Engineer: The target is side tail fibre repeat 2 of the bacteriophage lambda Stf protein.

Target sequence: MAFKSLATPNIGTSGSPTAVTPTVSSGNTATLIGLSLANTTSANITVSAKLAKSGGTSAFLVKDATILPGGALVIVGGDQKVVLEAGDSVTSYASASNSADAVVSYLS

Starting minibinder sequence: DQVLIEATPEHIERMLRLAKEDGVPEIALRYLRRLIEAMKRGDEEAALKHGGAFQREMTPGSPRKMRRFMRLLQEAMEQ

Analyst: Every structure and binding effect discussed here is computed, not measured.

Engineer: What does I12L/A53H do? Binder Ile12 in helix 1 rests against target Phe3, and binder Ala53 in helix 3 grazes target Gly78.

Analyst: Predicted binding is stronger, so this design becomes the baseline. Leu12 keeps the Phe3 contact, while His53 lies against Gly78 and hydrogen bonds to target Asp79. A longer polar side chain reaching that loop may explain the gain, though the two changes aren't separated.

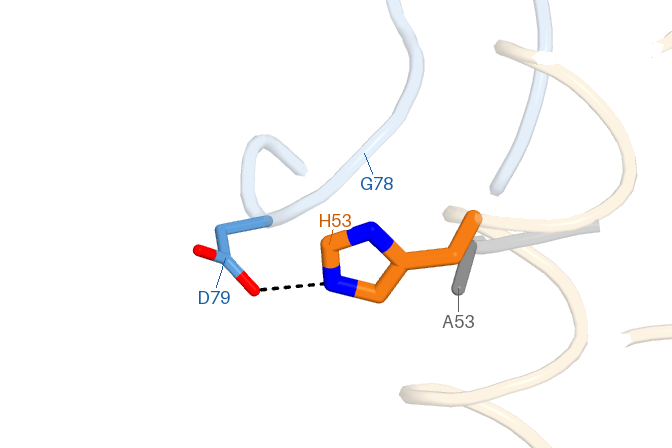
A53H beside target Gly78 and Asp79, with the old side chain gray, the new one orange and target residues blue. Each close-up shows one of several predicted models, with close polar atoms joined by dashes; the text goes by what most predictions agree on, which may be fewer bonds.

Engineer: What about I5L/Q55H/R56E? Binder Ile5 pairs its strand backbone with target Ser5. In helix 3, Gln55 contacts target Ile33 and Gly34 and hydrogen bonds to Ser105, while binder Arg56 meets target Gly78.

Analyst: This is expected to be a stronger binder, and all three changes join the baseline. Leu5 keeps the pairing, and Glu56 meets target Gly77. His55 retains the Ser105 bond, contacts target Val103, and adds hydrogen bonds to target Ser36 and the Leu35 backbone. Its ring can donate and accept hydrogen bonds, which plausibly suits this strand, but the other changes may contribute.

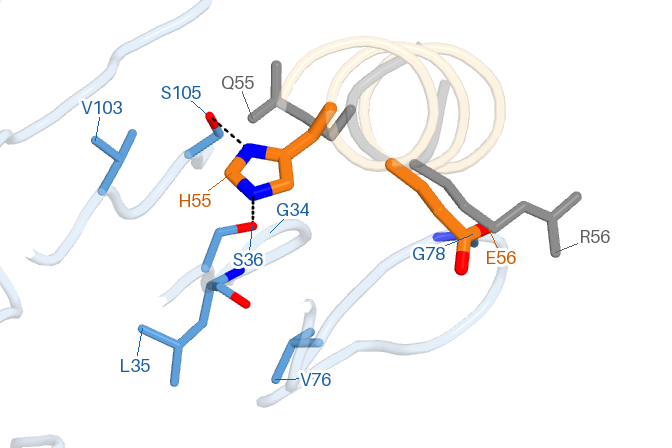
Q55H/R56E with target Gly34, Leu35, Ser36, Gly78, Val103 and Ser105.

Engineer: How does P9I/G42M fare? Binder Pro9 in helix 1 and Gly42 in a loop both just brush target Met1.

Analyst: Predicted binding is much weaker. Ile9 has no lasting contact, Met42 still only brushes Met1, and binder Gln2 loses its hold on target Leu6 and Thr8. Proline and glycine often shape helix starts and turns, so the cost may lie in the binder's fold.

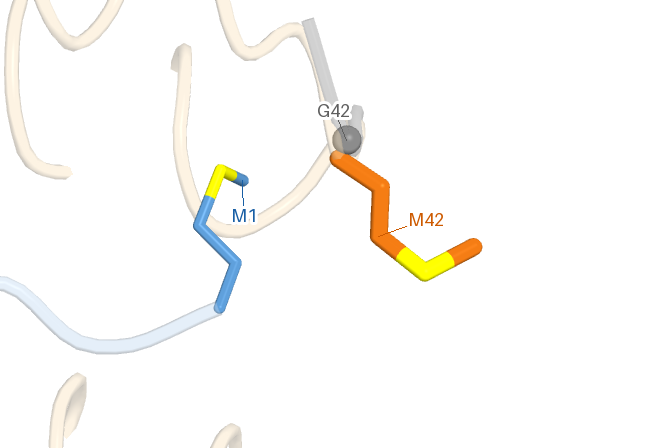
G42M beside target Met1.

Engineer: Take G51L/G52L/M66T. In binder helix 3, Gly51 skims target Phe3 and Ile33, and Gly52 shares a backbone hydrogen bond with target Gly78. Met66 in helix 4 covers target Ser36 to Ala38 and Asp101 to Val103.

Analyst: That design is expected to be a far weaker binder. It has no reliable placement on the target, so new contacts can't be read. The leucines may crowd a helix that needs to approach closely, although Thr66 could matter too.

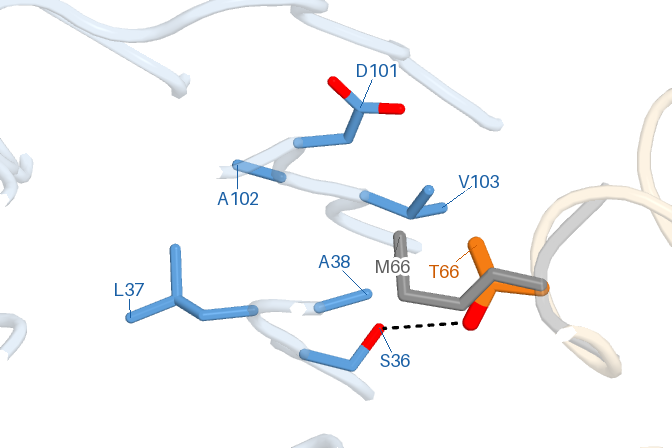
M66T with target Ser36 to Ala38 and Asp101 to Val103.

Engineer: And Q2G/V3N/P63S? Near the binder's N-terminus, Gln2 contacts target Leu6 and hydrogen bonds to Thr8 and Ala19. Binder Val3 pairs with target Ala7, and Pro63 in helix 4 touches target Ala38, Thr40 and Gly70.

Analyst: Predicted binding is about the same, so the baseline stays. Gly2 gives up the hydrogen bonds, Asn3 preserves the backbone pairing, and Ser63 hydrogen bonds to Gly70. The gains and losses may cancel.

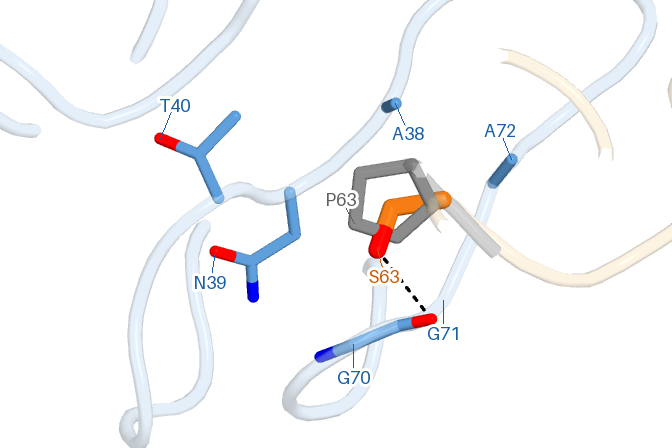
P63S with target Ala38 to Thr40 and Gly70 to Ala72.

Engineer: What happens with E44P/H55Q in binder helix 3? Glu44 lightly touches target Met1 and Leu107, and His55 hydrogen bonds to target Leu35, Ser36 and Ser105.

Analyst: Here predicted binding is weaker. Pro44 settles against Met1, and Gln55 keeps the Ser105 bond but loses those to Leu35 and Ser36. That supports a role for histidine, though the proline might also disturb the helix.

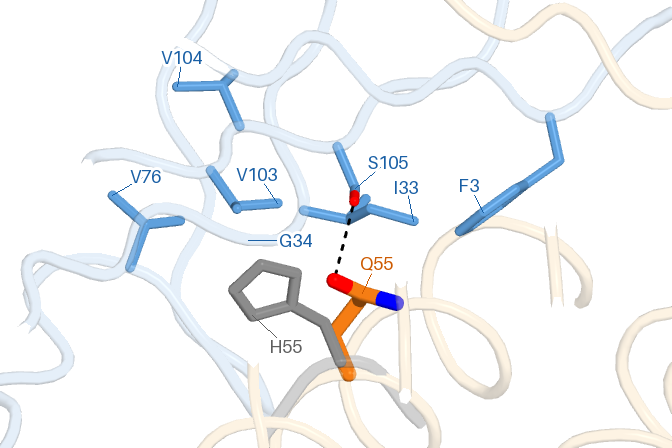
H55Q with target Phe3, Ile33, Gly34, Val103 and Ser105.

Engineer: Consider L12F/L35F/L73T. Binder Leu12 and Leu35, in helices 1 and 2, both contact target Phe3. Leu73 in helix 4 grazes target Ser5.

Analyst: It is expected to be a much weaker binder. Both new rings reach Phe3, but binder Met39 and Phe54 lose it, and Thr73 has no stable contact. The rings may overfill the pocket around Phe3, or threonine may loosen the binder's core.

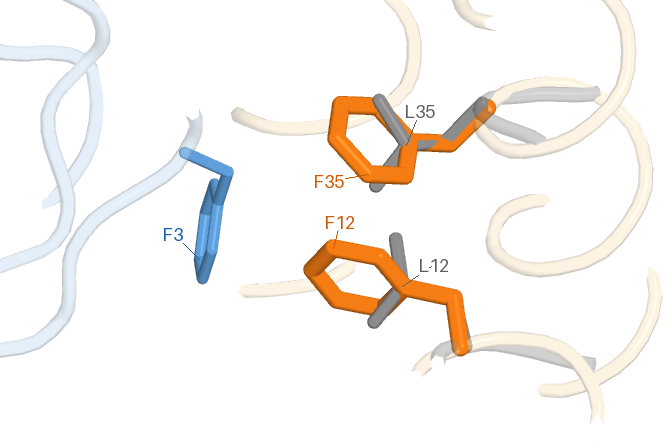
L12F/L35F around target Phe3.

Engineer: What of F54Y/M70N? Binder Phe54 in helix 3 touches target Phe3, and Met70 in helix 4 lies across target Ser5, Ala7 and Val103.

Analyst: There is little change in predicted binding. Tyr54 makes no steady contact, and Asn70 only skims the methionine's old partners. Those contacts appear dispensable.

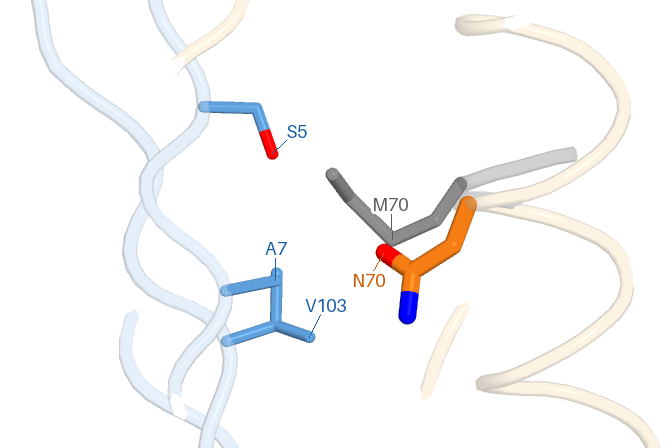
M70N with target Ser5, Ala7 and Val103.

Engineer: And L48H/F54L, both in binder helix 3? Leu48 sits among target Thr31, Ile33, Lys81 and Leu107, while Phe54 meets target Phe3.

Analyst: Predicted binding stays level with the baseline. His48 keeps the same neighbours, suggesting that this partly polar patch accepts either side chain. Leu54 lets go of Phe3 at no evident cost.

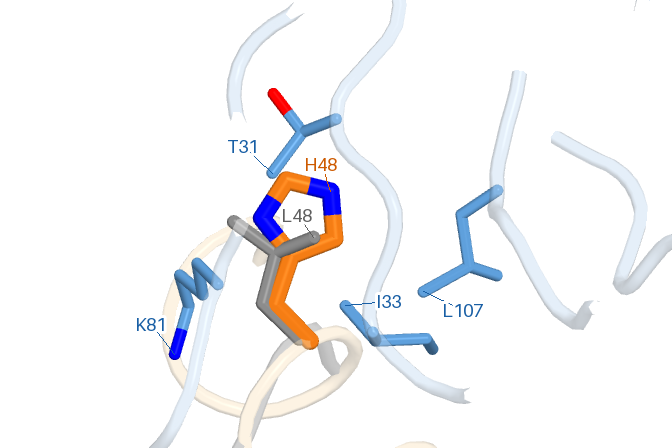
L48H among target Thr31, Ile33, Lys81 and Leu107.

Engineer: How about E6D/E44L? Glu6 on the binder's strand lies against target Lys4, and Glu44 in helix 3 brushes target Met1 and Leu107.

Analyst: The design is expected to bind about as well. Asp6 forms a salt bridge with Lys4, and Leu44 rests on Met1. Exposed salt bridges compete with water, which may be why this one adds little.

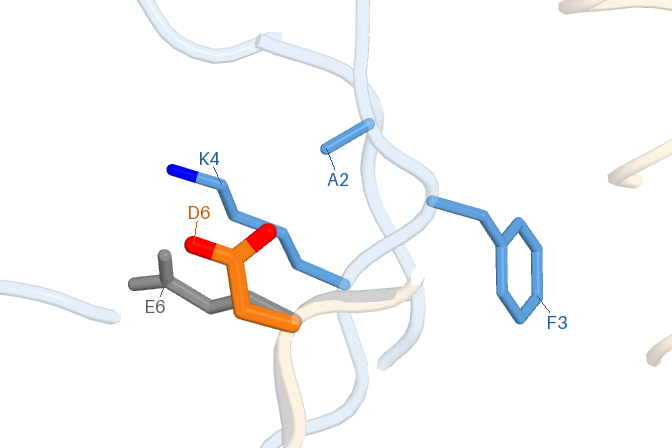
E6D with target Ala2, Phe3 and Lys4.

Engineer: What does H53A/H55Q/M70V give? Binder His53 hydrogen bonds to target Asp79, and His55 to target Leu35, Ser36 and Ser105. Binder Met70 covers target Ser5, Ala7 and Val103.

Analyst: Predicted binding is far weaker. Ala53 loses contact, Gln55 hydrogen bonds only to Ser105, and Val70 scarcely reaches the target. The backbone bond from binder Gly52 to target Gly78 also goes. Since an earlier design tolerates losing Met70, removing the histidines is the likelier cause.

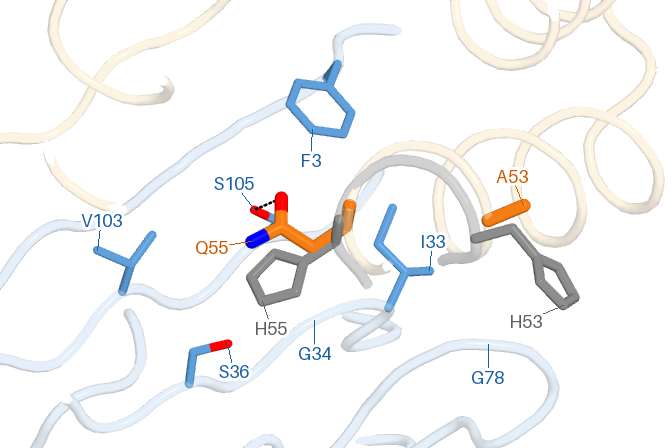
H53A/H55Q with target Gly34, Ser36, Gly78 and Ser105.

Engineer: And G42Y/D43N? Binder Gly42 and Asp43 sit in the loop between helices 2 and 3, barely reaching target Met1.

Analyst: This one is expected to be a much weaker binder, with no dependable bound arrangement. Such faint original contacts don't explain that. Both designs replacing Gly42 fare poorly, so the turn may need glycine's flexibility, though neither isolates it.

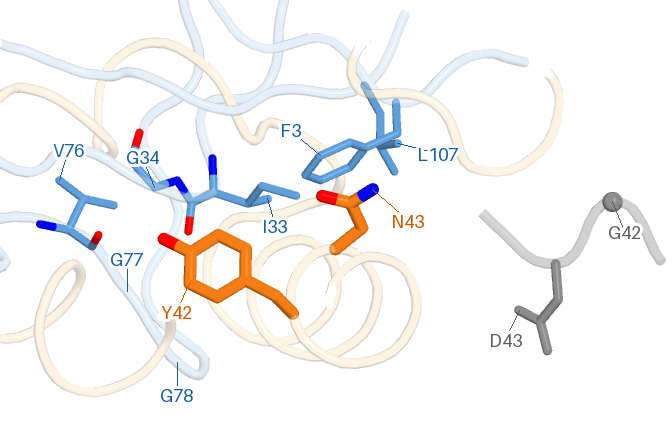
G42Y/D43N overlaid on the baseline pose, with target Phe3, Ile33, Val76 to Gly78 and Leu107.

Engineer: Take E6D/M66K. Binder Glu6 touches target Lys4, and binder Met66 spans target Ser36 to Ala38 and Asp101 to Val103.

Analyst: Binding is predicted to be far weaker. Asp6 again makes its salt bridge, but Lys66 keeps only the Asp101 to Val103 side, and binder Gly61 loses its backbone bond to target Ala72. E6D is tolerated alongside E44L, so the probable cause is lysine's charge on a largely nonpolar patch.

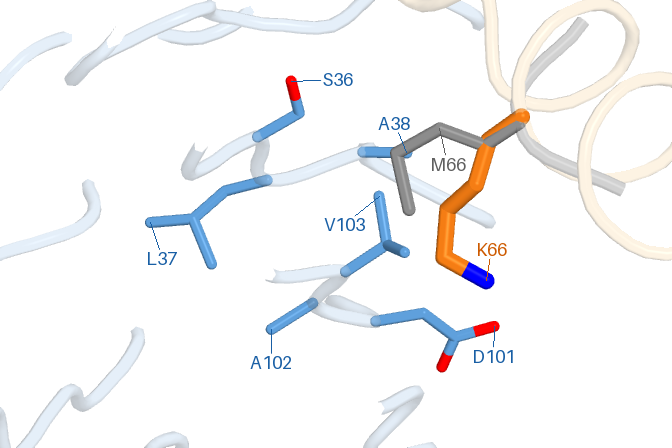
M66K with target Ser36 to Ala38 and Asp101 to Val103.

Engineer: What about M39K/E56L/P60F? Binder Met39 in helix 2 covers target Met1, Ala2 and Phe3. Binder Glu56 meets target Gly77, and Pro60 in the following loop meets target Val74.

Analyst: Predicted binding is much weaker, and the binder's position is too uncertain to assign contacts. A charge near Phe3 or a bulky ring replacing the loop's proline could each be responsible.

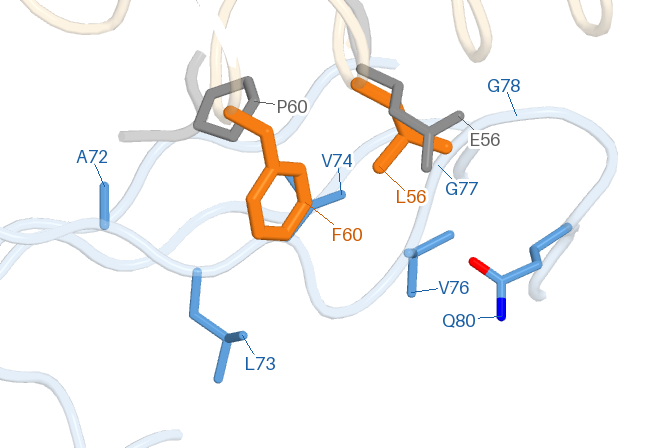
E56L/P60F overlaid on the baseline pose, with target Ala72, Val74, Gly77 and Gly78.

Engineer: How does E6D/E56R compare? Binder Glu6 and Glu56 rest against target Lys4 and Gly77, respectively.

Analyst: It leaves predicted binding essentially unchanged. Asp6 bridges to Lys4, and Arg56 stretches over target Val74, Gly77 and Gly78. Position 56 seems indifferent to charge, making R56E a less likely source of the earlier gain.

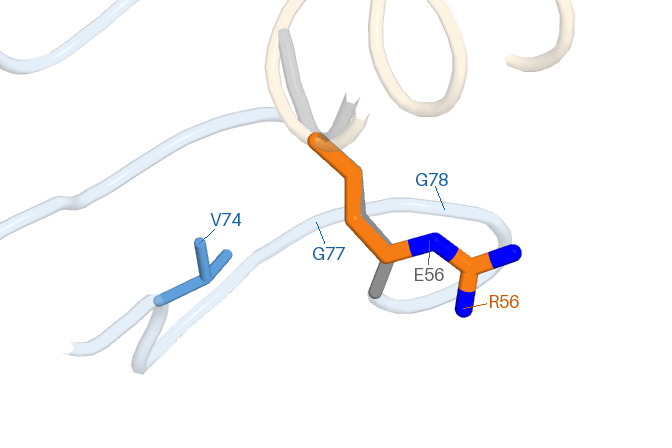
E56R with target Val74, Gly77 and Gly78.

Engineer: And V3R/M39Q/P60T? Binder Val3 pairs with target Ala7, Met39 covers target Met1 to Phe3, and Pro60 touches target Val74.

Analyst: This is expected to be a comparable binder. Arg3 keeps the pairing, Gln39 trades packing for a hydrogen bond to the Met1 backbone, and Thr60 just grazes Val74. Neutral polar residues seem acceptable at 39 and 60.

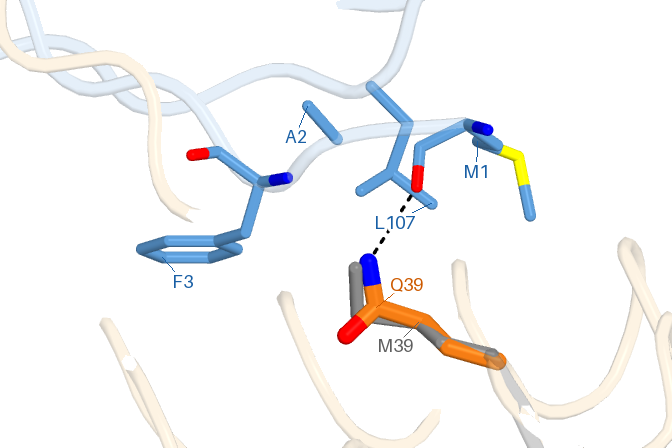
M39Q with target Met1, Ala2, Phe3 and Leu107.

Engineer: Consider E6T/P63Q/M66S. Binder Glu6 touches target Lys4, Pro63 meets target Ala38, Thr40 and Gly70, and Met66 covers the patch around target Ala38 and Val103.

Analyst: Predicted binding hardly moves. Thr6 still contacts Lys4. Ser66 loses most of the packing, while Gln63 adds contact with target Asn39 and a backbone bond to Gly70, perhaps compensating. So methionine at 66 isn't essential in this combination.

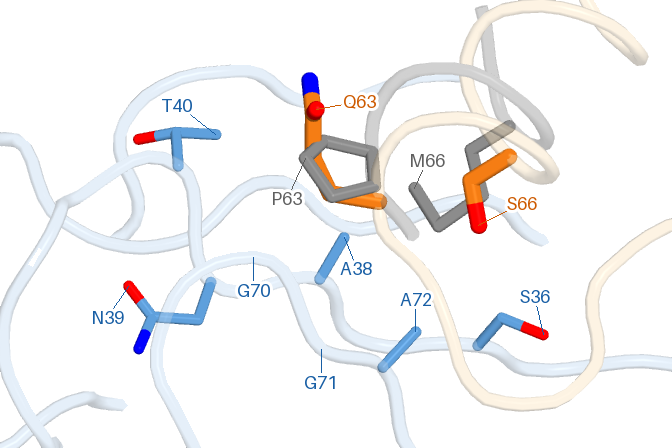
P63Q/M66S with target Ser36, Ala38, Asn39, Thr40 and Gly70.

Engineer: What comes of D43E/L48H? Binder loop residue Asp43 skims target Met1, and Leu48 contacts target Thr31, Ile33, Lys81 and Leu107.

Analyst: Binding is predicted to be similar. Glu43 has no lasting contact. His48 keeps all those partners except Lys81, which forms a salt bridge with binder Glu45, possibly an even trade.

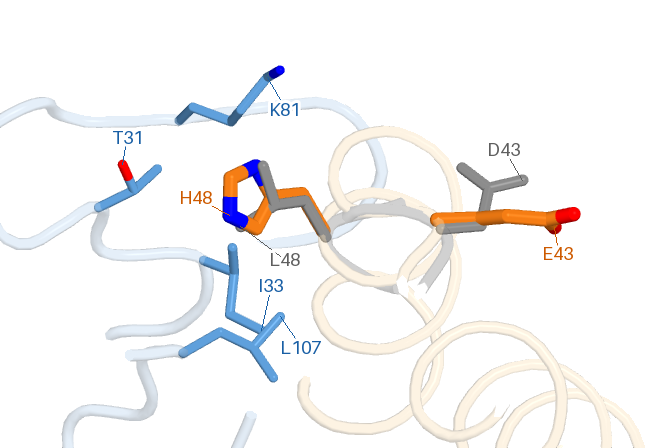
D43E/L48H with target Thr31, Ile33, Lys81 and Leu107.

Engineer: How about L4E/L5F/E56L? On the binder's strand, Leu4 contacts target Leu6 and Tyr106, and Leu5 pairs with target Ser5. Binder Glu56 touches target Gly77.

Analyst: Predicted binding is about equal to the baseline's. Glu4 swaps packing for a hydrogen bond to Tyr106, Phe5 keeps the pairing and leans on Ser5, and Leu56 covers target Val74, Gly77 and Gly78. The strand probably relies more on its backbone than its side chains.

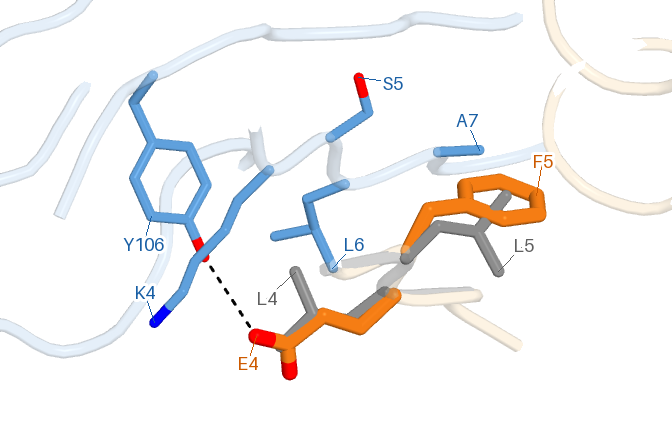
L4E/L5F with target Lys4 to Ala7 and Tyr106.

Engineer: Which design ranks highest overall?

Analyst: The baseline carrying I5L/I12L/A53H/Q55H/R56E. It is expected to be a much stronger binder than the start, and its interface is confidently predicted.

Its sequence: DQVLLEATPEHLERMLRLAKEDGVPEIALRYLRRLIEAMKRGDEEAALKHGGHFHEEMTPGSPRKMRRFMRLLQEAMEQ

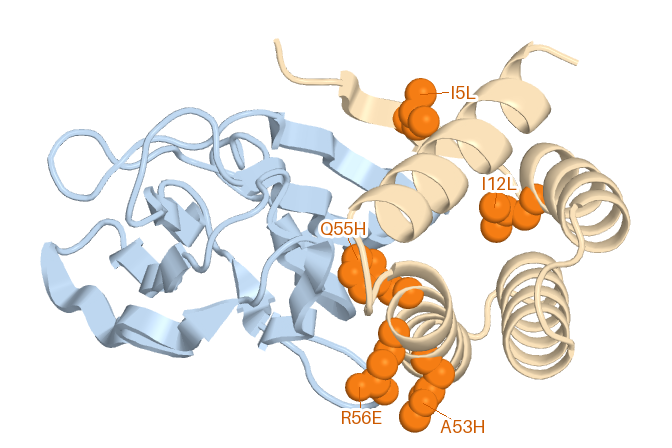
The whole final complex, with the target pale blue, the binder pale orange and side chains that differ from the start as orange spheres.

Engineer: What does this target want from a binder?

Analyst: The predictions favor a binder strand whose residues 3, 5 and 7 pair with the backbone of target Ala7, Ser5 and Phe3, with considerable side chain freedom at 3 to 6. They favor leucines at binder 12 and 35 around target Phe3. In helix 3, they favor His53 bonding to target Asp79 and His55 bonding to target Leu35, Ser36 and Ser105. Binder position 48 accepts leucine or histidine, 39 accepts methionine or glutamine, and 54, 56, 63 and 70 tolerate substitution. Methionine at 66 covers the patch around target Ala38 and Val103, though serine is tolerated alongside Gln63.

They disfavor bulky replacements for binder Gly42, Gly51 and Gly52, aromatic crowding around target Phe3, and lysine at binder 66 or possibly 39. Every design combines several changes, so these preferences for single positions remain inferences.